# Mutating an antibody Fv against a bacterial DUF4160 domain-containing protein

The target, a bacterial DUF4160 domain-containing protein (possibly a single domain of it): MPTLKHFRHCRLTIYPNEHGTPHFHLEFVDGDRCSVAIETLEILIGEVRPARKMTEALAWAGENRELLLEKWEEITR

The starting Fv, with its heavy (H:) and light (L:) chains each numbered sequentially: VH: QVQLQQSGPRLVRPSQTLSLTCAISGDSDYKYLYWLSWIRQSPSRGLEWLGRTLWESPDMNDYAVSVKSRITVNPDTSRNQFTLQLNSVTPEDTALYYCARMSIAYGPFDIWGQGTLVTVSS VL: QSALTQPASVSGSPGQSITISCTGTSSDVGGYNRVSWYQQHPDKAPKVLLYEVSKRASGVSSRFSGSKSGNTASLTISGLQAEDQADYHCSSRASNRPAVFGGGTKLTVL

Predicted structure:
């Protein structure tokens, strides 16, 4: 699976064969996971507790929105 | 409802360290969703972004190249504050200093402190 | 210096429309849809008007609108009012920093 970025508590991945709203997945070391819309950083599916452990991943994703949209197009073609 | 209140000295001598504090009041449960930034304003340079920190994630700190060797921005979580330290100041660091916040979803700087005019002179 | 170029001043009469330009490069205004506009009255901190080129901040009048073409963003103020007299600053995400600002534009309402 093409992990795009590793963080201290999770990994960020865009899977092939996805469609709909451009999104990425976060998988946490404690087993929590969610999908997140690239353009809004809103959680689409899943739940992460406590929510503040998403901060590093969300901050990076916000800084790299344009890159993530490019990777979405490349990976999900 | 969230407010940023600044404090710190207004006069600093050359070669000393400029230290400013920005207190956060209001909705403290959501500070981790915002970059906490320092921006300064002078007639010659206009508005200039200096650096930022992320609440409880100081390894995410980011600094302007022009001041990177001299600047530190730190949260003080026990006091609901964050600080600016700028070392080795010169008269060119004379400016109106603002703290401000920006959503990690890349919103604008939506809340600003009142500003602190700092003069660097002998 | 600021990386973004704004006119130093603009003027208009009550009821008119005016436009303030903000020109950068492909590494900031042209490369991202992350342009913001701030209004600053004398002795006050900047207040956000627009973000992401054209989105209005909460409570901001629809008289303020924004657009971008290539490396140039524009703020348009319609139905000009005396209280619109202020300095206006643009900002953009840049490739090497989260924000670069324009030099500011002084709007005079005559």
């Amino acid at each position: 699976m093409p992990t795009l970025k590793h963080f201290r508590h999770c990994r960020l991945t865009i899977y092939p064969n996805e469609h709909g709203t451009p999104h990425f997945h976060l998988e946490f070391v404690d087993g929590d996971r969610c999908s997140v819309a690239i353009e809004t950083l809103e959680i689409l599916i899943g739940e992460v507790r406590p929510a503040r452990k998403m901060t590093e991943a969300l901050a990076w994703a916000g800084e790299n929105r344009e890159l993530l949209l490019e990777k979405w197009e490349e990976i999900t073609r | 409802q969230v407010q940023l209140q600044q404090s710190g000295p207004r006069l600093v001598r050359p070669s000393q360290t400029l230290s400013l504090t920005c207190a956060i009041s209001g909705d403290s449960d959501y500070k981790y969703l915002y970059w906490l930034s320092w921006i300064r304003q002078s007639p010659s340079r206009g508005l200039e972004w200096l650096g930022r920190t992320l609440w409880e994630s100081p390894d995410m700190n980011d600094y302007a190249v022009s001041v990177k060797s001299r600047i530190t921005v730190n949260p003080d979580t026990s006091r609901n504050q964050f600080t600016l330290q700028l070392n080795s100041v010169t008269p060119e660091d004379t400016a109106l200093y603002y703290c401000a916040r920006m959503s990690i979803a890349y919103g604008p700087f939506d809340i600003w402190g009142q500003g602190t005019l700092v003069t660097v002179s002998s | 210096q600021s990386a973004l170029t704004q006119p130093a001043s603009v003027s208009g009469s009550p009821g008119q429309s005016i436009t303030i330009s903000c020109t950068g490069t492909s590494s900031d205004v042209g490369g991202y849809n992350r342009v913001s506009w701030y209004q600053q009255h004398p002795d006050k901190a900047p207040k956000v008007l627009l973000y992401e080129v054209s989105k209005r901040a909460s409570g901001v009048s629809s008289r303020f609108s924004g657009s971008k073409s290539g490396n140039t963003a524009s703020l348009t103020i319609s139905g000009l009012q005396a209280e619109d007299q202020a300095d206006y600053h643009c900002s953009s995400r840049a490739s090497n920093r989260p924000a670069v600002f324009g030099g500011g534009t002084k709007l005079t309402v005559l």

All structures and binding outcomes described here were computed, and no affinity measurement supports them.

## Round 1: H:Arg52→Val, H:Tyr106→Pro and L:Glu52→Asp

In the starting design, H:Arg52 formed a salt bridge with target Glu63, H:Tyr106 lay against target Gly62 and Glu63, and L:Glu52 paired with target Arg65. The triple mutation was predicted to leave the Fv far less able to bind, so the starting design remained the running best. The variant could not be placed reliably on the target. Lost charge pairing or a loop distorted by proline might have been responsible.

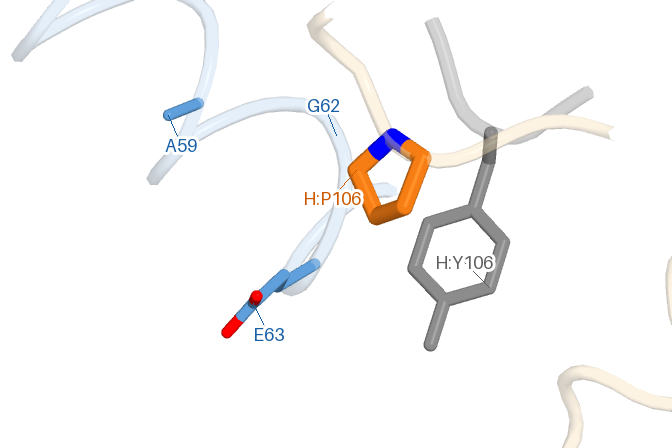
H:Tyr106→Pro near target Ala59, Gly62 and Glu63, with the old side chain gray, the new one orange and target residues blue. These views use one predicted model apiece and draw its polar contacts as dashes; a bond that most other predictions lack is treated as absent in the text.

## Round 2: H:Ser57→Gly

H:Ser57, in CDR-H2, only grazed target Glu56. Once glycine was introduced, the modelled interaction persisted at about the same strength, and the mutation was not kept. H:Gly57 made no lasting contact, while H:Trp35 lost touch with target Ala59 and H:Asp59 lost its salt bridge to target Arg8. Those contacts may have contributed little in this setting.

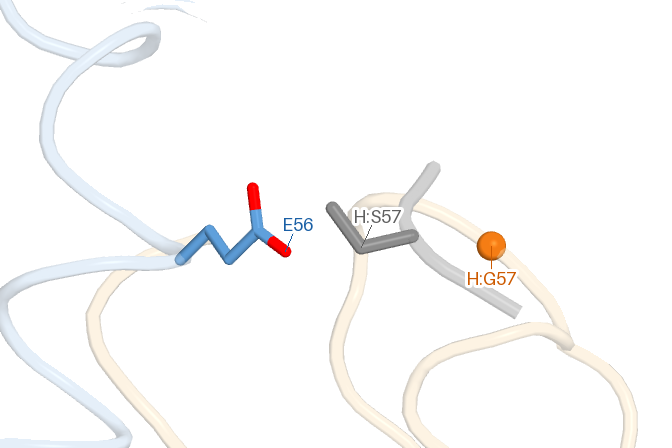
H:Ser57→Gly beside target Glu56.

## Round 3: H:Arg52→Phe, H:Ile104→Leu and L:Arg34→Lys

H:Arg52 paired with target Glu63, and H:Ile104 in CDR-H3 rested on target Leu58 and Ala59. L:Arg34 in CDR-L1 hydrogen-bonded to the backbone of target Gly62, formed a salt bridge with target Glu66 and lay against target Arg65 despite their like charges.

The computed call on these mutations was far worse, and the running best stood. No dependable binding geometry emerged. Removing the charge opposite target Glu63 was a plausible cause, although the conservative replacements could also have mattered.

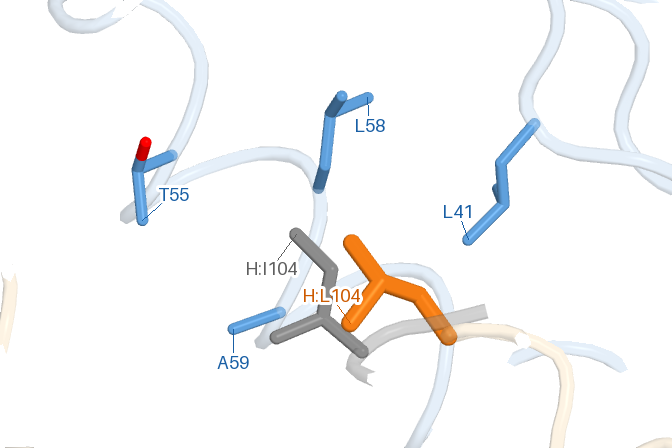
H:Ile104→Leu among target Leu41, Thr55, Leu58 and Ala59.

## Round 4: L:Arg93→Lys

L:Arg93, in CDR-L3, leaned on target Glu63 and hydrogen-bonded to its backbone. The lysine variant was predicted to be better able to bind and became the running best. L:Lys93 formed a salt bridge with target Glu63. Since both side chains are positive, the gain probably came from geometry, with the shorter lysine placing its charge better against the carboxylate.

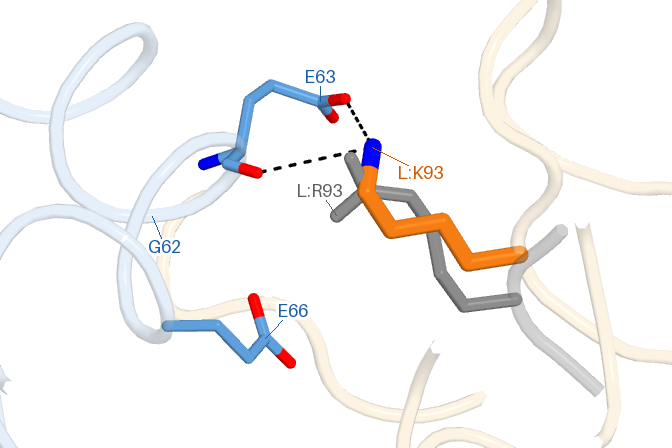
L:Arg93→Lys with target Gly62, Glu63 and Glu66.

## Round 5: H:Tyr32→Asp and H:Arg52→Pro

H:Tyr32, in CDR-H1, packed against target Ala51 and Arg52, while H:Arg52 bridged to target Glu63. Once aspartate and proline were introduced, the predicted interaction weakened sharply, and both were discarded. The complex had no trustworthy arrangement. The loss of an aromatic surface, the loss of a positive charge and backbone strain from proline were all possible causes.

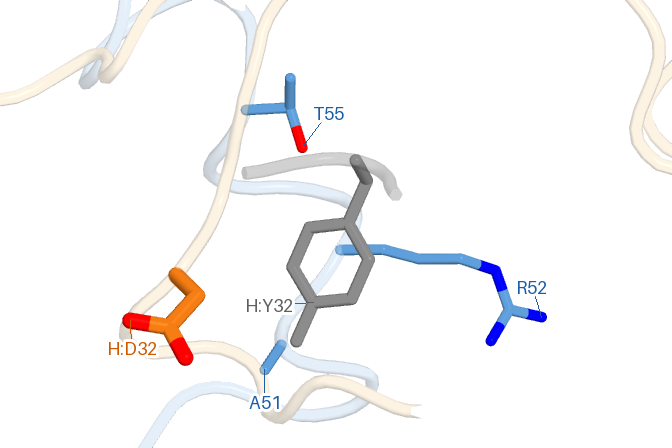
H:Tyr32→Asp, overlaid on the earlier design's pose, with target Ala51, Arg52 and Thr55.

## Round 6: H:Trp35→His and L:Glu52→Trp

H:Trp35 in CDR-H1 covered target Ala59, and L:Glu52 in CDR-L2 paired with target Arg65. The predicted call on the pair was far worse, leaving the running best unchanged. New contacts could not be assigned with confidence. Histidine offers less nonpolar surface than tryptophan, and tryptophan cannot supply glutamate's negative charge, so either mutation might have been costly.

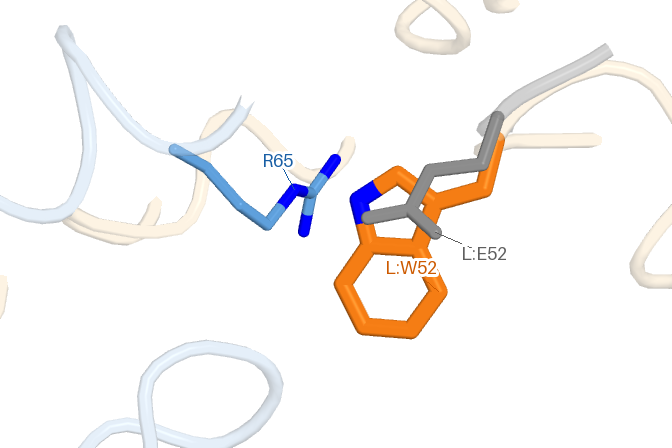
L:Glu52→Trp, overlaid on the earlier design's pose, beside target Arg65.

## Round 7: H:Tyr32→Trp and H:Met60→Lys

H:Tyr32 touched target Ala51 and Arg52, and H:Met60 in CDR-H2 touched target Glu56. The double variant was expected to be about as able to bind as the running best and was not carried forward.

H:Trp32 kept the tyrosine's contacts and added target Thr55. H:Lys60 stayed against target Glu56 and formed a salt bridge with it, but the bridge from H:Asp59 to target Arg8 disappeared. Gains and losses may have cancelled.

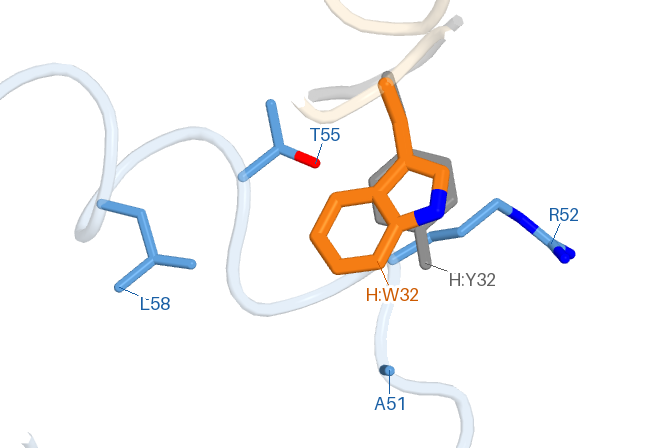
H:Tyr32→Trp with target Ala51, Arg52, Thr55 and Leu58.

## Round 8: H:Lys31→Leu and H:Glu56→Phe

H:Lys31 in CDR-H1 had no persistent contact with the target, whereas H:Glu56 in CDR-H2 formed a salt bridge with target Arg52. Once both mutations were introduced, the modelled interaction strengthened, and they joined L:Lys93 in the running best.

H:Phe56 packed against target Arg52, and H:Leu31 stayed off the interface. An aromatic ring can lie along an arginine side chain, which may have been worth more than an exposed ion pair. Neither mutation was tested alone, however, so neither could take the credit.

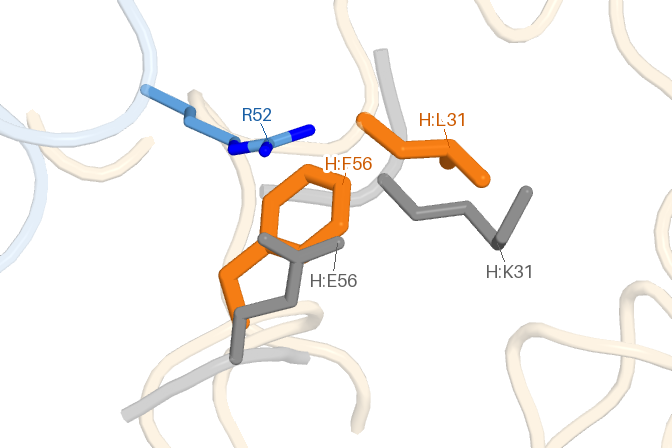
H:Glu56→Phe and H:Lys31→Leu, shown with target Arg52.

## Round 9: H:Trp35→Val and L:Arg34→Tyr

H:Trp35 rested on target Ala59, and L:Arg34 engaged target Gly62, Arg65 and Glu66. The computed call was far worse, and the running best was retained. The modelling settled on no reliable complex. Valine may have left a gap where the indole had been, and tyrosine could not have replaced the charge facing target Glu66.

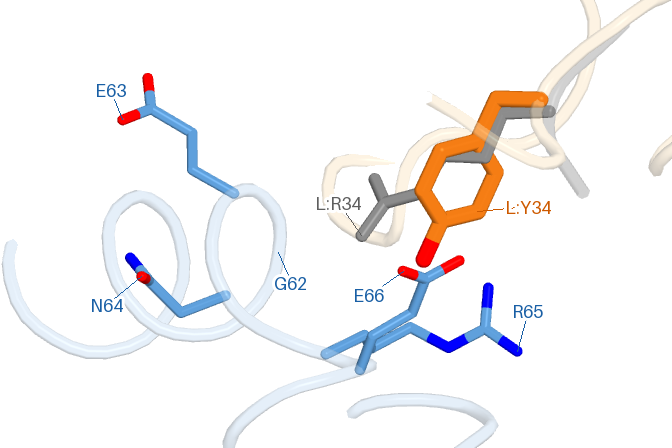
L:Arg34→Tyr alongside target Gly62 through Glu66.

## Round 10: H:Ser57→Val

In the running best, H:Ser57 lay against target Glu56. Valine was predicted to leave the Fv about equally able to bind, so serine stayed. H:Val57 touched target Thr55 and Glu56, while H:Met60 lost its contact with that glutamate and H:Asp59 no longer sat near its like charge. Together with the glycine result, this suggested a tolerant position.

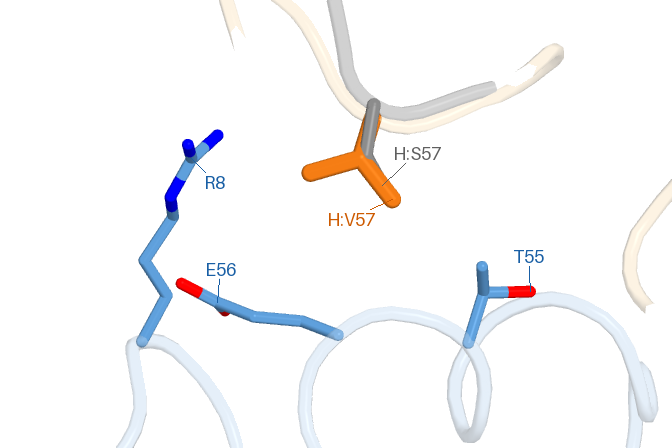
H:Ser57→Val with target Arg8, Thr55 and Glu56.

## Round 11: L:Arg34→Ser

L:Arg34 reached the backbone of target Gly62, lay along target Arg65 and paired with target Glu66. Once serine was introduced, the computed interaction weakened greatly, and the mutation was dropped.

L:Ser34 made no stable contact, and a new hydrogen bond from L:Lys93 to the backbone of target Glu63 did not compensate. This single mutation isolated the value of L:Arg34, whose reach and polar contacts apparently outweighed any repulsion from target Arg65.

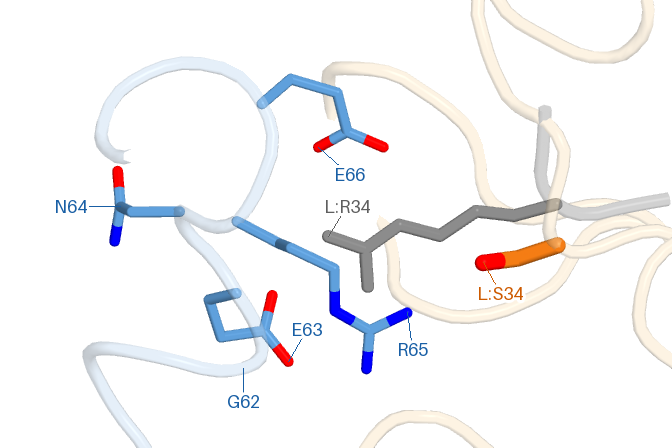
L:Arg34→Ser alongside target Gly62 through Glu66.

## Round 12: H:Tyr32→Ala, H:Arg52→His and L:Tyr32→His

H:Tyr32 packed against target Ala51 and Arg52 and made a backbone hydrogen bond with target Thr55. H:Arg52 paired with target Glu63, and L:Tyr32 in CDR-L1 rested on target Glu66. The predicted call on the combination was far worse, and none of it was kept. The variant's placement was too uncertain to interpret, although reduced aromatic packing and lost charge pairing were reasonable suspects.

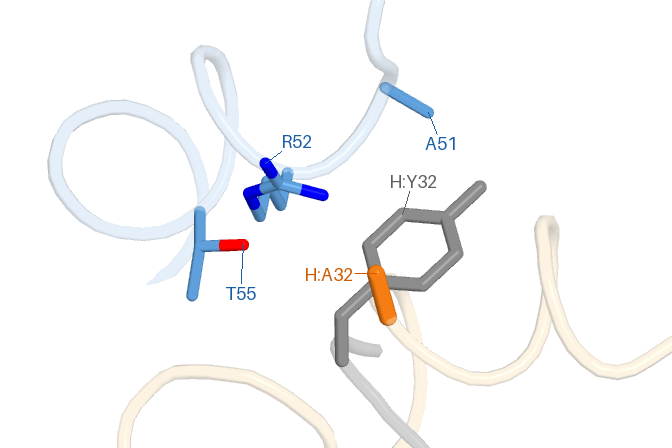
H:Tyr32→Ala near target Ala51, Arg52 and Thr55.

## Round 13: H:Asp59→Glu and L:Arg34→Gln

H:Asp59 in CDR-H2 sat near the like charge of target Glu56, and L:Arg34 contacted target Gly62, Arg65 and Glu66. This variant was expected to be much less able to bind, and the running best held.

H:Glu59 remained near target Glu56, and L:Gln34 made only a hydrogen bond to target Glu66. H:Met60 gained contact with target Ala59, but L:Tyr32 left target Glu66 and L:Lys93 lost its salt bridge to target Glu63. Given round 11, removal of the arginine was the likelier cause.

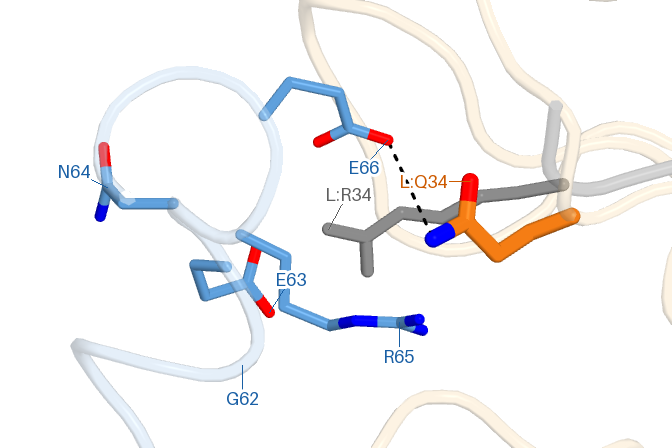
L:Arg34→Gln alongside target Gly62 through Glu66.

## Round 14: H:Ser57→Val, H:Ile104→Phe and H:Gly107→Leu

H:Ser57 touched target Glu56, H:Ile104 lay on target Leu58 and Ala59, and H:Gly107 in CDR-H3 had no regular partner on the target. Once these mutations were introduced, the predicted interaction strengthened, and all three entered the running best.

H:Phe104 spread across target Thr55, Leu58 and Ala59, H:Val57 met target Thr55, and H:Leu107 just brushed target Glu63. Elsewhere, H:Tyr32 reached target Leu58, H:Ala105 reached target Thr40, L:Lys93 hydrogen-bonded to the backbone of target Glu63, and H:Asp59 was no longer close to target Glu56. Broader nonpolar packing was a likely explanation. Valine alone had made little difference, which pointed toward the CDR-H3 mutations or the combination.

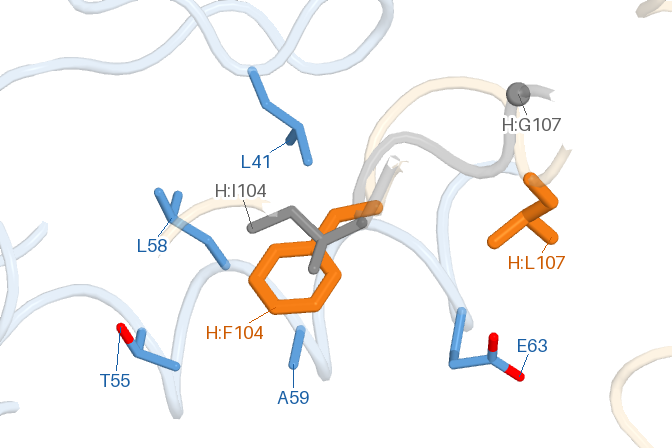
H:Ile104→Phe and H:Gly107→Leu with target Leu41, Thr55, Leu58, Ala59 and Glu63.

## Round 15: H:Phe104→Trp

H:Phe104 covered target Thr55, Leu58 and Ala59. The computed call on tryptophan was far worse, so phenylalanine stayed. H:Trp104 kept target Leu58 and Ala59 but exchanged Thr55 for Leu41. H:Tyr32 also lost target Leu58, and H:Ala105 lost target Thr40. The larger ring probably overfilled the space and displaced its neighbors.

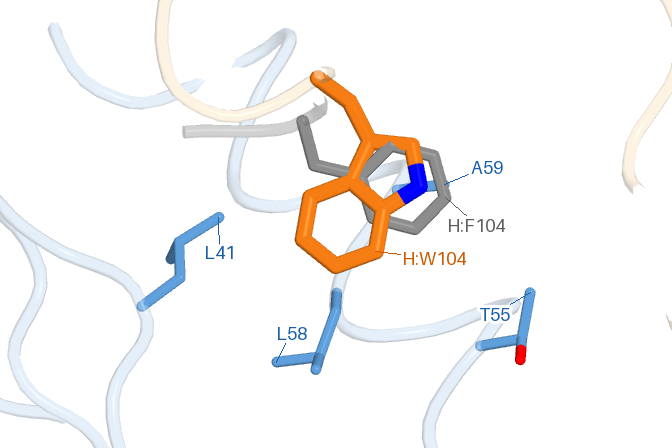
H:Phe104→Trp among target Leu41, Thr55, Leu58 and Ala59.

## Round 16: H:Asp29→Ser and H:Pro108→Ser

Neither H:Asp29 in CDR-H1 nor H:Pro108 in CDR-H3 contacted the target consistently. The double serine variant was predicted to be better able to bind and became the running best. Neither serine made a lasting contact, and H:Tyr32 lost its backbone hydrogen bond with target Thr55. The contacts did not explain the gain, though a change in loop shape was possible.

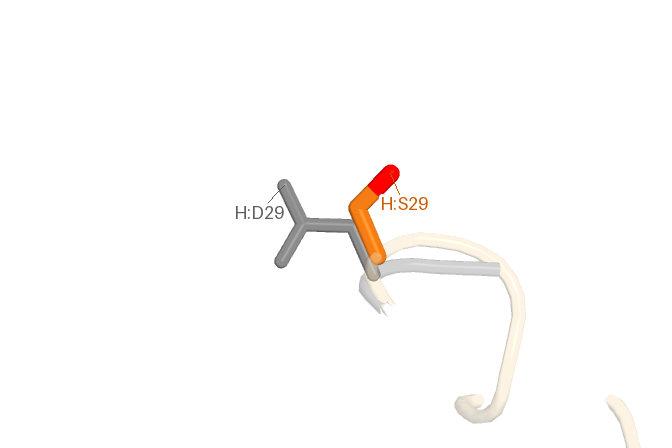
H:Asp29→Ser, with no target residue near enough to be drawn.

## The resulting design

The overall best design was predicted to bind far better than the start, with a confidently modelled interface. It carried H:Asp29→Ser, H:Lys31→Leu, H:Glu56→Phe, H:Ser57→Val, H:Ile104→Phe, H:Gly107→Leu, H:Pro108→Ser and L:Arg93→Lys.

Its sequence: VH: QVQLQQSGPRLVRPSQTLSLTCAISGDSSYLYLYWLSWIRQSPSRGLEWLGRTLWFVPDMNDYAVSVKSRITVNPDTSRNQFTLQLNSVTPEDTALYYCARMSFAYLSFDIWGQGTLVTVSS VL: QSALTQPASVSGSPGQSITISCTGTSSDVGGYNRVSWYQQHPDKAPKVLLYEVSKRASGVSSRFSGSKSGNTASLTISGLQAEDQADYHCSSKASNRPAVFGGGTKLTVL

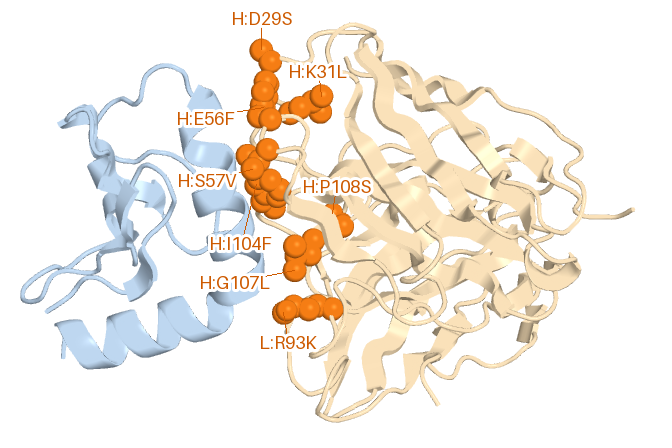
The whole final complex, with the target pale blue, the Fv pale orange and side chains that differ from the start as orange spheres.

## What this target wants from a binder

Along target Gly62 to Glu66, the predictions favored complementary charges with suitable reach. The clearest cases were L:Arg34, facing target Gly62 and Glu66, and lysine over arginine at L:93, beside target Glu63, although that lysine's final contact was a backbone hydrogen bond. H:Arg52 opposite target Glu63 and L:Glu52 opposite target Arg65 also appeared worth keeping, as did H:Trp35 on target Ala59. Every variant lacking one of these fared far worse, but each carried other mutations too.

Across target Ala51 to Ala59, the favored designs offered aromatic and nonpolar surfaces: H:Tyr32 on target Ala51, Arg52, Met54 and Leu58, H:Phe56 on target Arg52, and H:Phe104 on target Thr55, Leu58 and Ala59. Both phenylalanines arrived with other mutations, so their individual contributions remained uncertain. Position H:57 accepted glycine, serine or valine.

The predictions argued against replacing L:Arg34, stripping away the partners of target Glu63 and Arg65, or enlarging H:Phe104 to tryptophan. Less directly, they also disfavored shrinking the aromatic side chains at H:32 and H:35.